Biochemist: The target is the YtkA-like domain-containing protein, and the sequence used, which may be one domain of it, is: MNGQVRWFMPFIILTLLIVGCSEQKQSQSGEMPEMIRVKLMVPDKVSIKKNVALQIQLTQGGQPVNDADHVQFQIWNEQDEPEAPSLEQGMMSSEELEAKGAITAKSAGEGLYEASYTFEQSGVYIVQVHVTAGAMHTMPRTKVTVEE
The binder is a nanobody, and its starting sequence is: EVQLVESGGGLVQPGGSLRLSCAASGFTVSSYAMAWFRQAPGKEREGVSGIDQRAGSTYYADSVKGRFTISSDNAKNTVYLQMNSLRPEDTAVYYCARITIGINEDGPQTMITYWGKGTLVTVSS

Computed backbone of the complex, before any changes:
Amino acid sequence: MNGQVRWFMPFIILTLLIVGCSEQKQSQSGEMPEMIRVKLMVPDKVSIKKNVALQIQLTQGGQPVNDADHVQFQIWNEQDEPEAPSLEQGMMSSEELEAKGAITAKSAGEGLYEASYTFEQSGVYIVQVHVTAGAMHTMPRTKVTVEE
Amino acid sequence: EVQLVESGGGLVQPGGSLRLSCAASGFTVSSYAMAWFRQAPGKEREGVSGIDQRAGSTYYADSVKGRFTISSDNAKNTVYLQMNSLRPEDTAVYYCARITIGINEDGPQTMITYWGKGTLVTVSS
């Protein structure tokens, strides 16, 4: 008696409970979500008062994603907030993020999204992007050192 | 199968109260972060409140702090949103949500949200 299929590959196991699924009668749904991959393209070091390009590349299943619902950059001095994403950050709407100073990126085609920013003070900053596409909200981040 | 069934919406006057219920099946509510979101006409869906029982934490949006309370009854596998001192700007479709945070060893955290179908709350004089 051996009717269960066990997946040993990590990402397949990750989606098992999403589909725990009798959306399709216990069969695994053919709709296991592919994760959105984010390549964060932000310089490690920048000079104060210089215009900097903030960019990401989005792919899903090896294909560019041009229709993300939102791509927004949130920037803060590392001394001001904890680094880890939180439930609160993941629940904020695009409108709330903009009200808190987030910068909306524009699609530039081929999965590229970009915005411009100028750092006005030296220090170490966290740059976190919020990518919302369907049911997924991913929040990769990096540090930027801003020098005189 | 994973199901989230919201109930308890309706029409209420400003200053009134409602309690929303989210009956969950196919998973255990105490094992996930659970949340309420809402969407008013012409607006984006926004987070209202969340509860993560494993972390022992709750979240409330600034607009609802002190008026709304999230809670759970684990024996009934149900999450509640008690909504007091309701205002016209609370008018929205309210969605229960199950939240999974996916963590790659080398990648960013990703929030994956499974939504219910929603229940309408109208606050009008």
Every structure and every binding effect discussed here is a computed prediction, not a measurement. Take the first variant, Y32R/A35Y, with both mutations in CDR1. How does it compare with the starting template?

Structural biologist: It is predicted to be harmful, so the template stays unchanged. Position 32 has no steady target contact as either tyrosine or arginine. A35 rests against the target's M91, while Y35 spreads over target L87, G90 and M91, and the whole pose comes out different. Perhaps the small alanine suits a tight spot that a bulky ring disturbs, but the two mutations came together, so neither can be blamed alone.

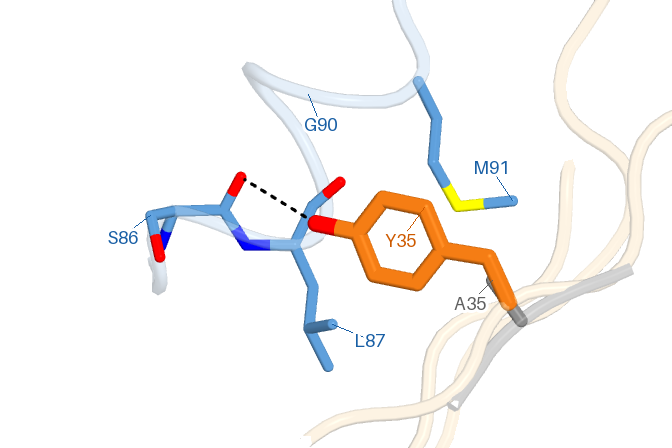
Close-up of A35Y, old side chain gray, new one orange and target residues S86, L87, G90 and M91 blue, with the old binder laid onto the new pose. Dashes in these pictures mark polar contacts in a single prediction; the text goes by what most predictions agree on, which may be fewer bonds.

Biochemist: Next is M111K, in CDR3. What does lysine do there?

Structural biologist: The mutation is predicted to be neutral, and the template is kept. M111 touches target G90 and H137 and pairs backbone to backbone with H137. K111 gives that up and lies against target M35 instead. Elsewhere, the binder's P108 and Q109 lose contacts with target P140, T138 and M139, while its Y59, Y114 and W115 gain packing on target L87, M32 and A135. Those gains may offset the losses.

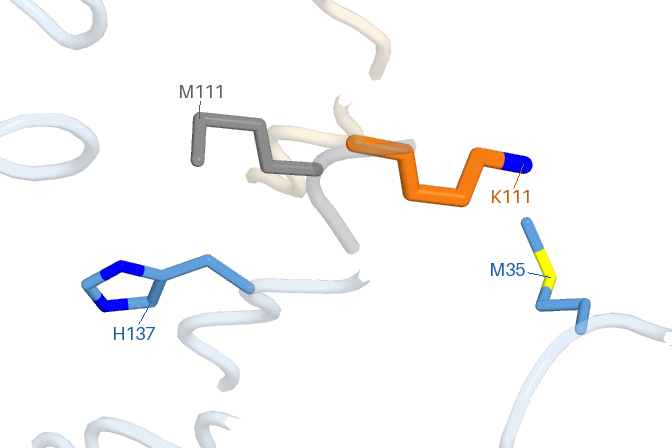
Close-up of M111K with target residues M35 and H137, the old binder laid onto the new pose.

Biochemist: And Q109M, also in CDR3?

Structural biologist: Here the modelled interaction gets stronger, and M109 joins the template. Q109 contributes only through its backbone, hydrogen-bonded to target T138 and M139. M109 keeps both bonds and adds side-chain packing against target P85 and M139. The likely reason is that a greasy side chain suits these nonpolar neighbors better than a polar amide does. One contact is lost: the binder's M111 no longer packs against target H137.

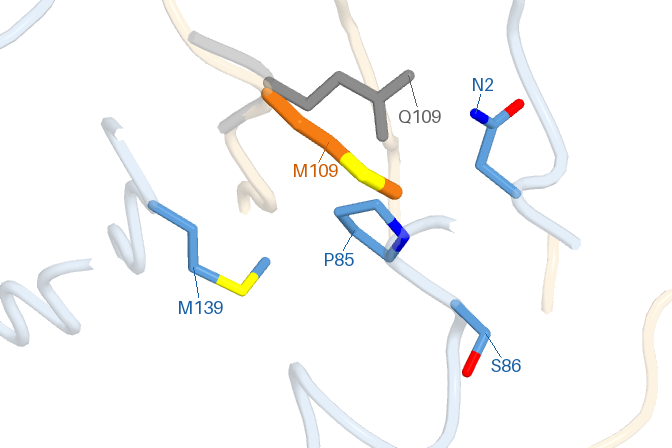
Close-up of Q109M with target residues N2, P85, S86 and M139.

Biochemist: On that M109 template, what about A33P in CDR1?

Structural biologist: Computed binding hardly changes, so A33 stays. The alanine only grazes target L87, whereas P33 packs against it properly. In exchange, the binder's I99 loses its contact with target M91. One nonpolar contact gained for one lost is a plausible reason for the even result.

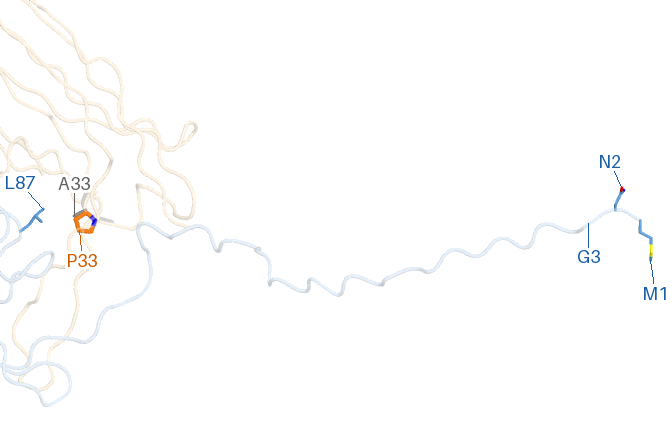
Close-up of A33P with target residues M1, N2, G3 and L87.

Biochemist: Now a CDR3 pair, I101Y/E105I.

Structural biologist: Computed binding goes down, and the template is not updated. Y101 gains a side-chain hydrogen bond to the backbone of target P85, where I101 had no steady contact. Position 105 has none before or after. The binder's V2 and T110 also pick up contacts, but M109 loses both backbone bonds, to target T138 and M139, and I99 leaves target M91. The new tyrosine bond may not repay those losses, though the pair can't be separated.

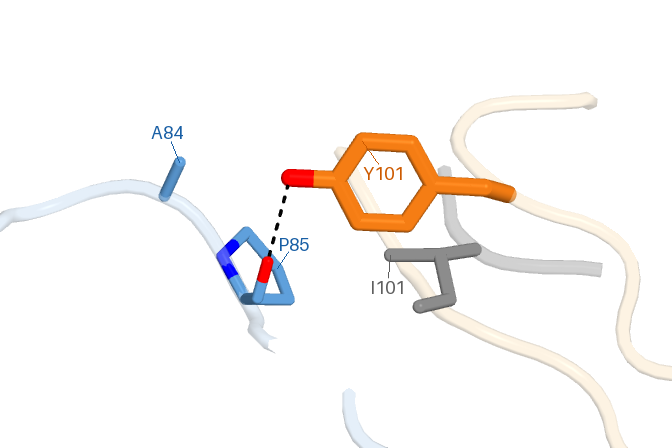
Close-up of I101Y with target residues A84 and P85, the old binder laid onto the new pose.

Biochemist: Y59F in CDR2 removes just a hydroxyl. Does that matter?

Structural biologist: Apparently not: it is predicted to be harmless, without being an improvement, so Y59 remains. Tyrosine and phenylalanine both pack against target E88 and M91. The hydroxyl makes no listed bond in the template, which fits its being dispensable.

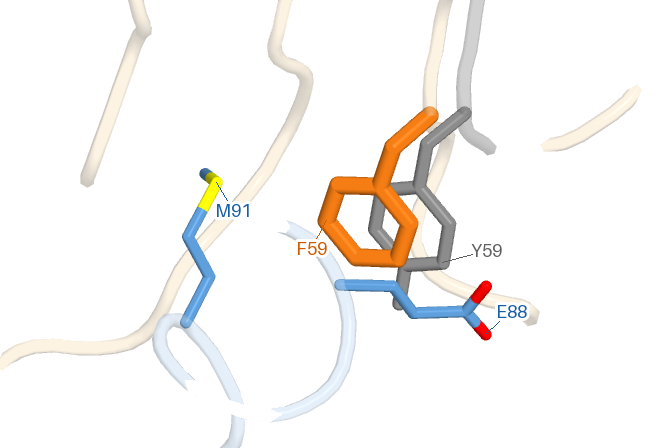
Close-up of Y59F with target residues E88 and M91.

Biochemist: T110S, in CDR3, is just as small a change.

Structural biologist: This one is predicted to be deleterious, and T110 is retained. Threonine packs against target M35 and T138 and hydrogen-bonds to T138. S110 loses all of that and bonds through its side chain to the backbone of target M139. Serine lacks threonine's methyl group, which may weaken its packing. Other contacts change too: the binder's E44 loses its bond to target H70, and M109 its backbone bond to T138.

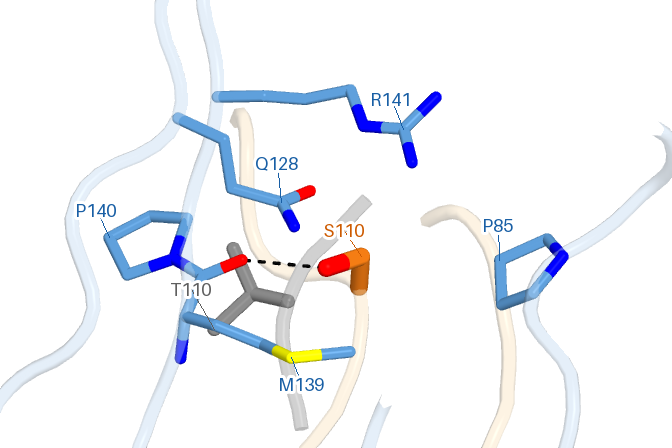
Close-up of T110S with target residues P85, Q128, M139, P140 and R141, the old binder laid onto the new pose.

Biochemist: D52N in CDR2 swaps a charged side chain for a neutral one of similar size. What happens?

Structural biologist: The modelled interaction gets weaker, so D52 stays. The residue itself explains little: D52 has no steady target contact, and N52 merely brushes target L87. The clearer changes are elsewhere. The binder's E44 loses its hydrogen bonds to target S94, and D62 ends up near target E96, where two negative charges should repel. Y59 does gain a bond to E96, but the contacts don't show why this mutation would set off the rest.

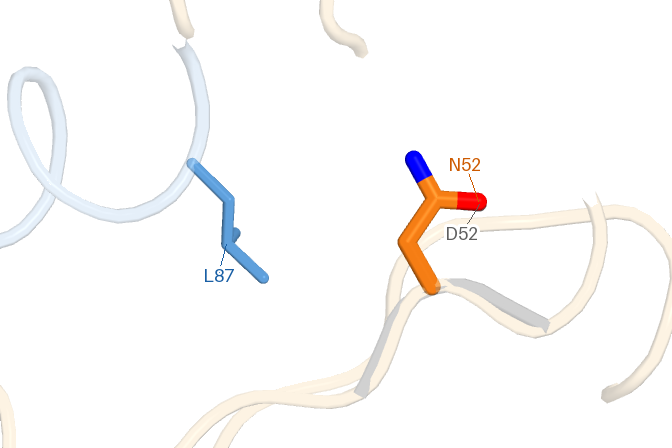
Close-up of D52N with target residue L87, the old binder laid onto the new pose.

Biochemist: Let's revisit M111K, this time with M109 in the template.

Structural biologist: Now it is predicted to be strongly harmful, and M111 is kept. The methionine packs against target G90 and pairs through its backbone with H137. K111 loses both and sits against target M136. The binder's M109 also loses its backbone bond to target T138, and P108 its contact with P140. Lysine's charge is probably a poor match for a largely nonpolar spot. Since the same swap was neutral before Q109M, the cost seems to depend on the surrounding loop.

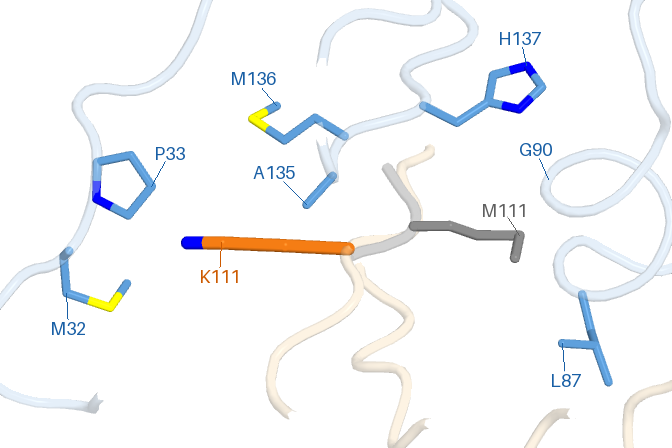
Close-up of M111K on the M109 template with target residues M32, P33, L87, G90, A135, M136 and H137.

Biochemist: I112L, next door in CDR3, only moves a branch in the side chain.

Structural biologist: It is predicted to be beneficial, and L112 enters the template alongside M109. I112 packs against target M35 and M136, while L112 packs against target M32. Both side chains are nonpolar and equal in size, so the difference may lie in shape. The contacts alone don't account for the gain.

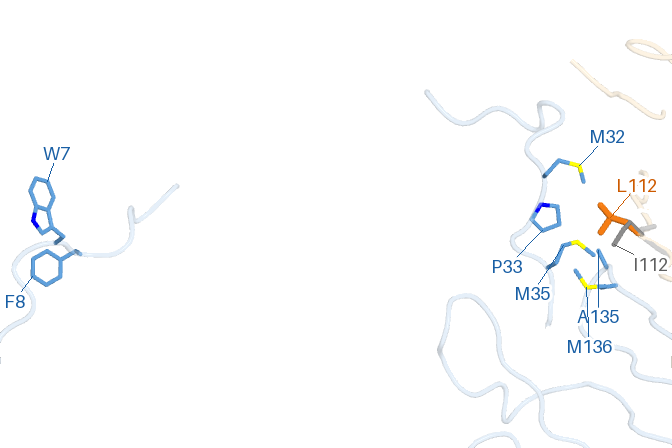
Close-up of I112L with target residues W7, F8, M32, P33, M35, A135 and M136.

Biochemist: With M109 and L112 in place, consider T113I, still in CDR3.

Structural biologist: Computed binding falls sharply, and the template keeps T113. That threonine pairs backbone to backbone with target A135. I113 loses the pairing and only skims target G90, A135, M136 and H137. A bulkier side chain may keep the backbone from settling close enough to pair.

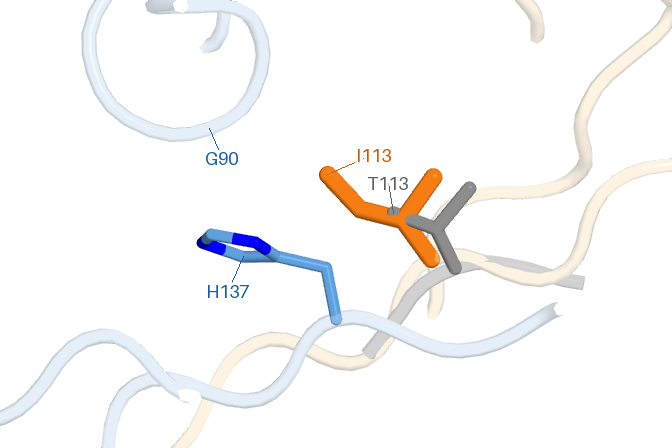
Close-up of T113I with target residues G90 and H137, the old binder laid onto the new pose.

Biochemist: And I101L, earlier in the same loop?

Structural biologist: That is predicted to be highly deleterious, so I101 stays. In this template I101 packs against target L87, but L101 has no steady target contact. The binder's E44 also loses its bond to target S94, P108 its contact with P140, and M109 its packing on S86. New contacts from V2, Q3 and M111 don't make up for this. Leucine is just as greasy as isoleucine, so shape, not polarity, is the likelier issue.

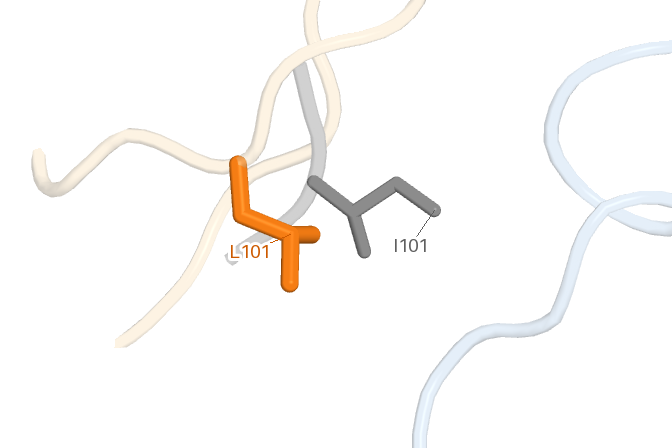
Close-up of I101L, the old binder laid onto the new pose, with no target residue near enough to be drawn.

Biochemist: Next, A35I/D52L, one mutation in CDR1 and one in CDR2.

Structural biologist: The pair is predicted to be severely harmful, and neither mutation is kept. The model can't place this variant reliably on the target, so there are no new contacts to interpret. In the template, A35 packs against target M91 and D52 just grazes L87. Isoleucine may be too large for alanine's place, but D52L could be equally responsible.

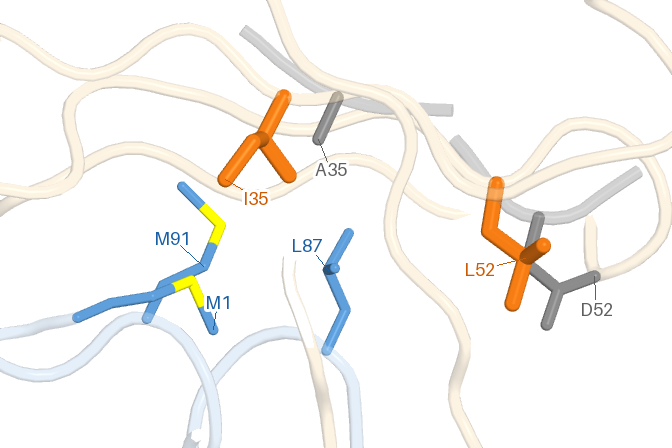
Close-up of A35I and D52L with target residues M1, L87 and M91.

Biochemist: Then Y59N/P108S, spanning CDR2 and CDR3.

Structural biologist: Together they are predicted to be helpful, and both enter the template. The contacts don't reveal why. N59 keeps its packing on target E88 but loses M91, and S108 keeps P140 but loses V38. The binder's E46 also comes near target E96, a pairing of like charges that should be unfavorable. The benefit belongs to the pair, with no way to divide it.

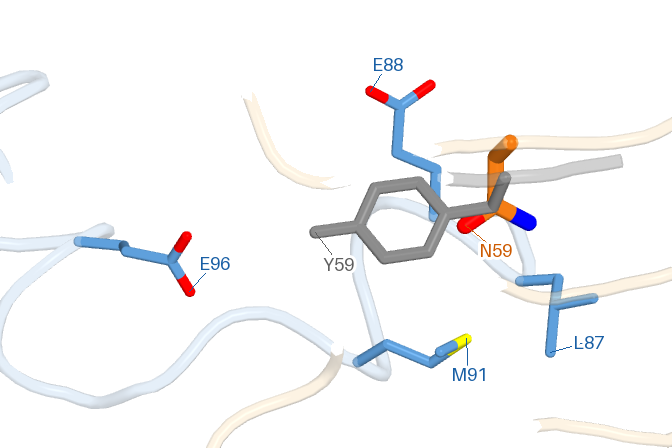
Close-up of Y59N with target residues L87, E88, M91 and E96.

Biochemist: On that updated template, what about I51L/T113D, in CDR2 and CDR3?

Structural biologist: A large drop in computed binding follows, and the template stands. L51 grazes target L87 just as I51 does. D113 keeps the backbone pairing with target A135, packs against it, and gains a hydrogen bond to H137. On contacts alone that looks favorable, so they don't explain the drop. One possible cost is stripping water from aspartate's charge, and the binder's E44 also loses its bond to the backbone of target E95. I51L can't be ruled out as a contributor.

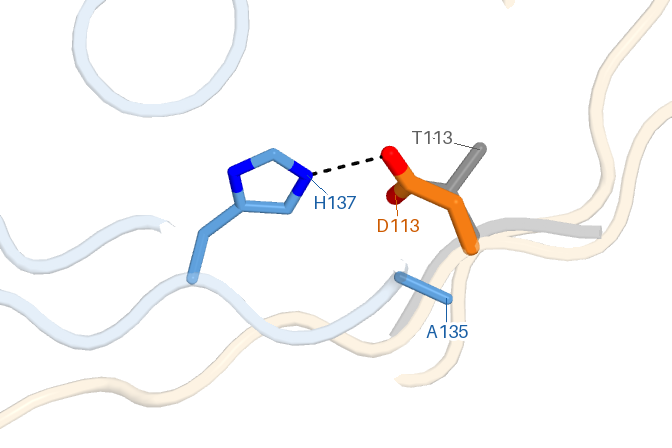
Close-up of T113D with target residues A135 and H137.

Biochemist: S108M/T110L puts two larger nonpolar residues into CDR3. Does the extra grease help?

Structural biologist: No, the modelled interaction becomes much weaker, and S108 and T110 remain. M108 packs against target P85, S86 and M139, and L110 against L87 and G90, contacts that M109 and M111 make in the template. Meanwhile T110's packing on target M35 and T138 and its bond to T138 disappear. Leucine's side chain can't hydrogen-bond, which may be part of the cost, but the mutations aren't separated.

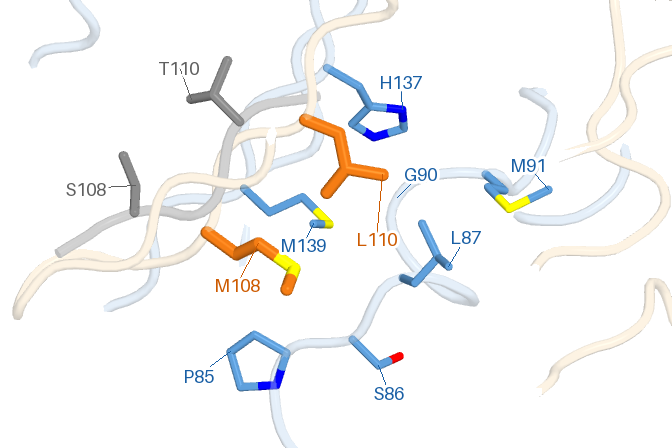
Close-up of S108M and T110L with target residues P85, S86, L87, G90, M91, H137 and M139.

Biochemist: What about M111R, another positive charge at position 111?

Structural biologist: It is predicted to be severely deleterious, so M111 stays. The model finds no dependable placement for the variant, which leaves no new contacts to read. What is at stake is M111's packing on target L87 and G90 and its backbone pairing with H137. Arginine's charge is probably a poor replacement for methionine in that nonpolar setting.

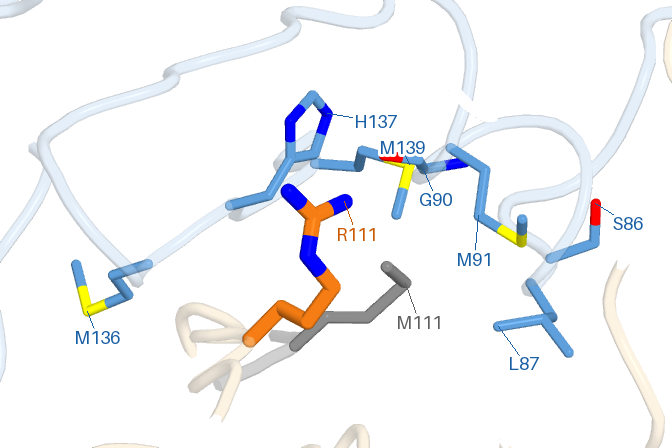
Close-up of M111R with target residues S86, L87, G90, M91, M136, H137 and M139, the variant laid onto the earlier design's pose.

Biochemist: So which design finishes as the overall best?

Structural biologist: The template carrying Y59N, P108S, Q109M and I112L, which is predicted to bind far better than the start. Its sequence is: EVQLVESGGGLVQPGGSLRLSCAASGFTVSSYAMAWFRQAPGKEREGVSGIDQRAGSTNYADSVKGRFTISSDNAKNTVYLQMNSLRPEDTAVYYCARITIGINEDGSMTMLTYWGKGTLVTVSS

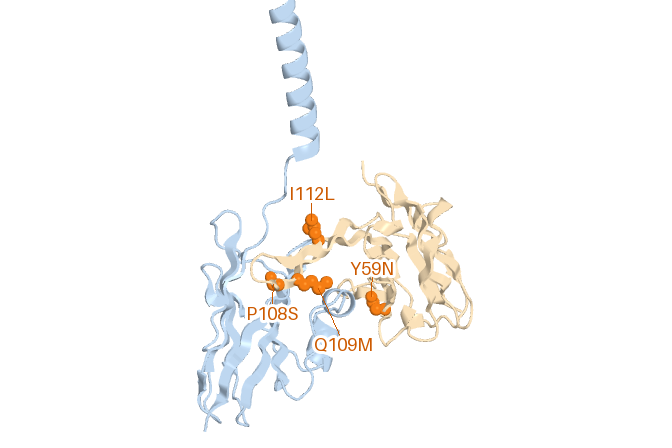
The whole final complex, target pale blue and binder pale orange, with the side chains that differ from the start shown as orange spheres.

Biochemist: What, then, does this target want from a binder?

Structural biologist: The predictions favor a CDR3 that pairs its backbone with the target's 135–139 stretch while fitting nonpolar side chains around it. Methionine is favored at 109, the clearest single gain, and at 111, where lysine goes from neutral to strongly harmful and arginine is strongly harmful. Leucine is favored over isoleucine at 112, but isoleucine over leucine at 101.

Threonine is favored at 110, where it both packs and hydrogen-bonds: serine is worse, and leucine fails as part of a pair. Threonine also looks best at 113, since isoleucine is strongly harmful and aspartate fails alongside I51L.

Outside CDR3, a small residue at 35 seems wise, though both larger ones were tested in pairs. Aspartate is preferred to asparagine at 52. Position 59 tolerates losing its hydroxyl, and asparagine there is favored only together with S108.

In the final model, the binder's framework helps too. E44 hydrogen-bonds to target H70, S94 and E95, G47 pairs with M91, F37 packs on M91, and D62 forms a salt bridge with K100. None of these was mutated, so their importance is inferred. The things to avoid are positive charge at 111, bulk at 35 or 113, and the assumption that more contacts or more grease must mean stronger predicted binding.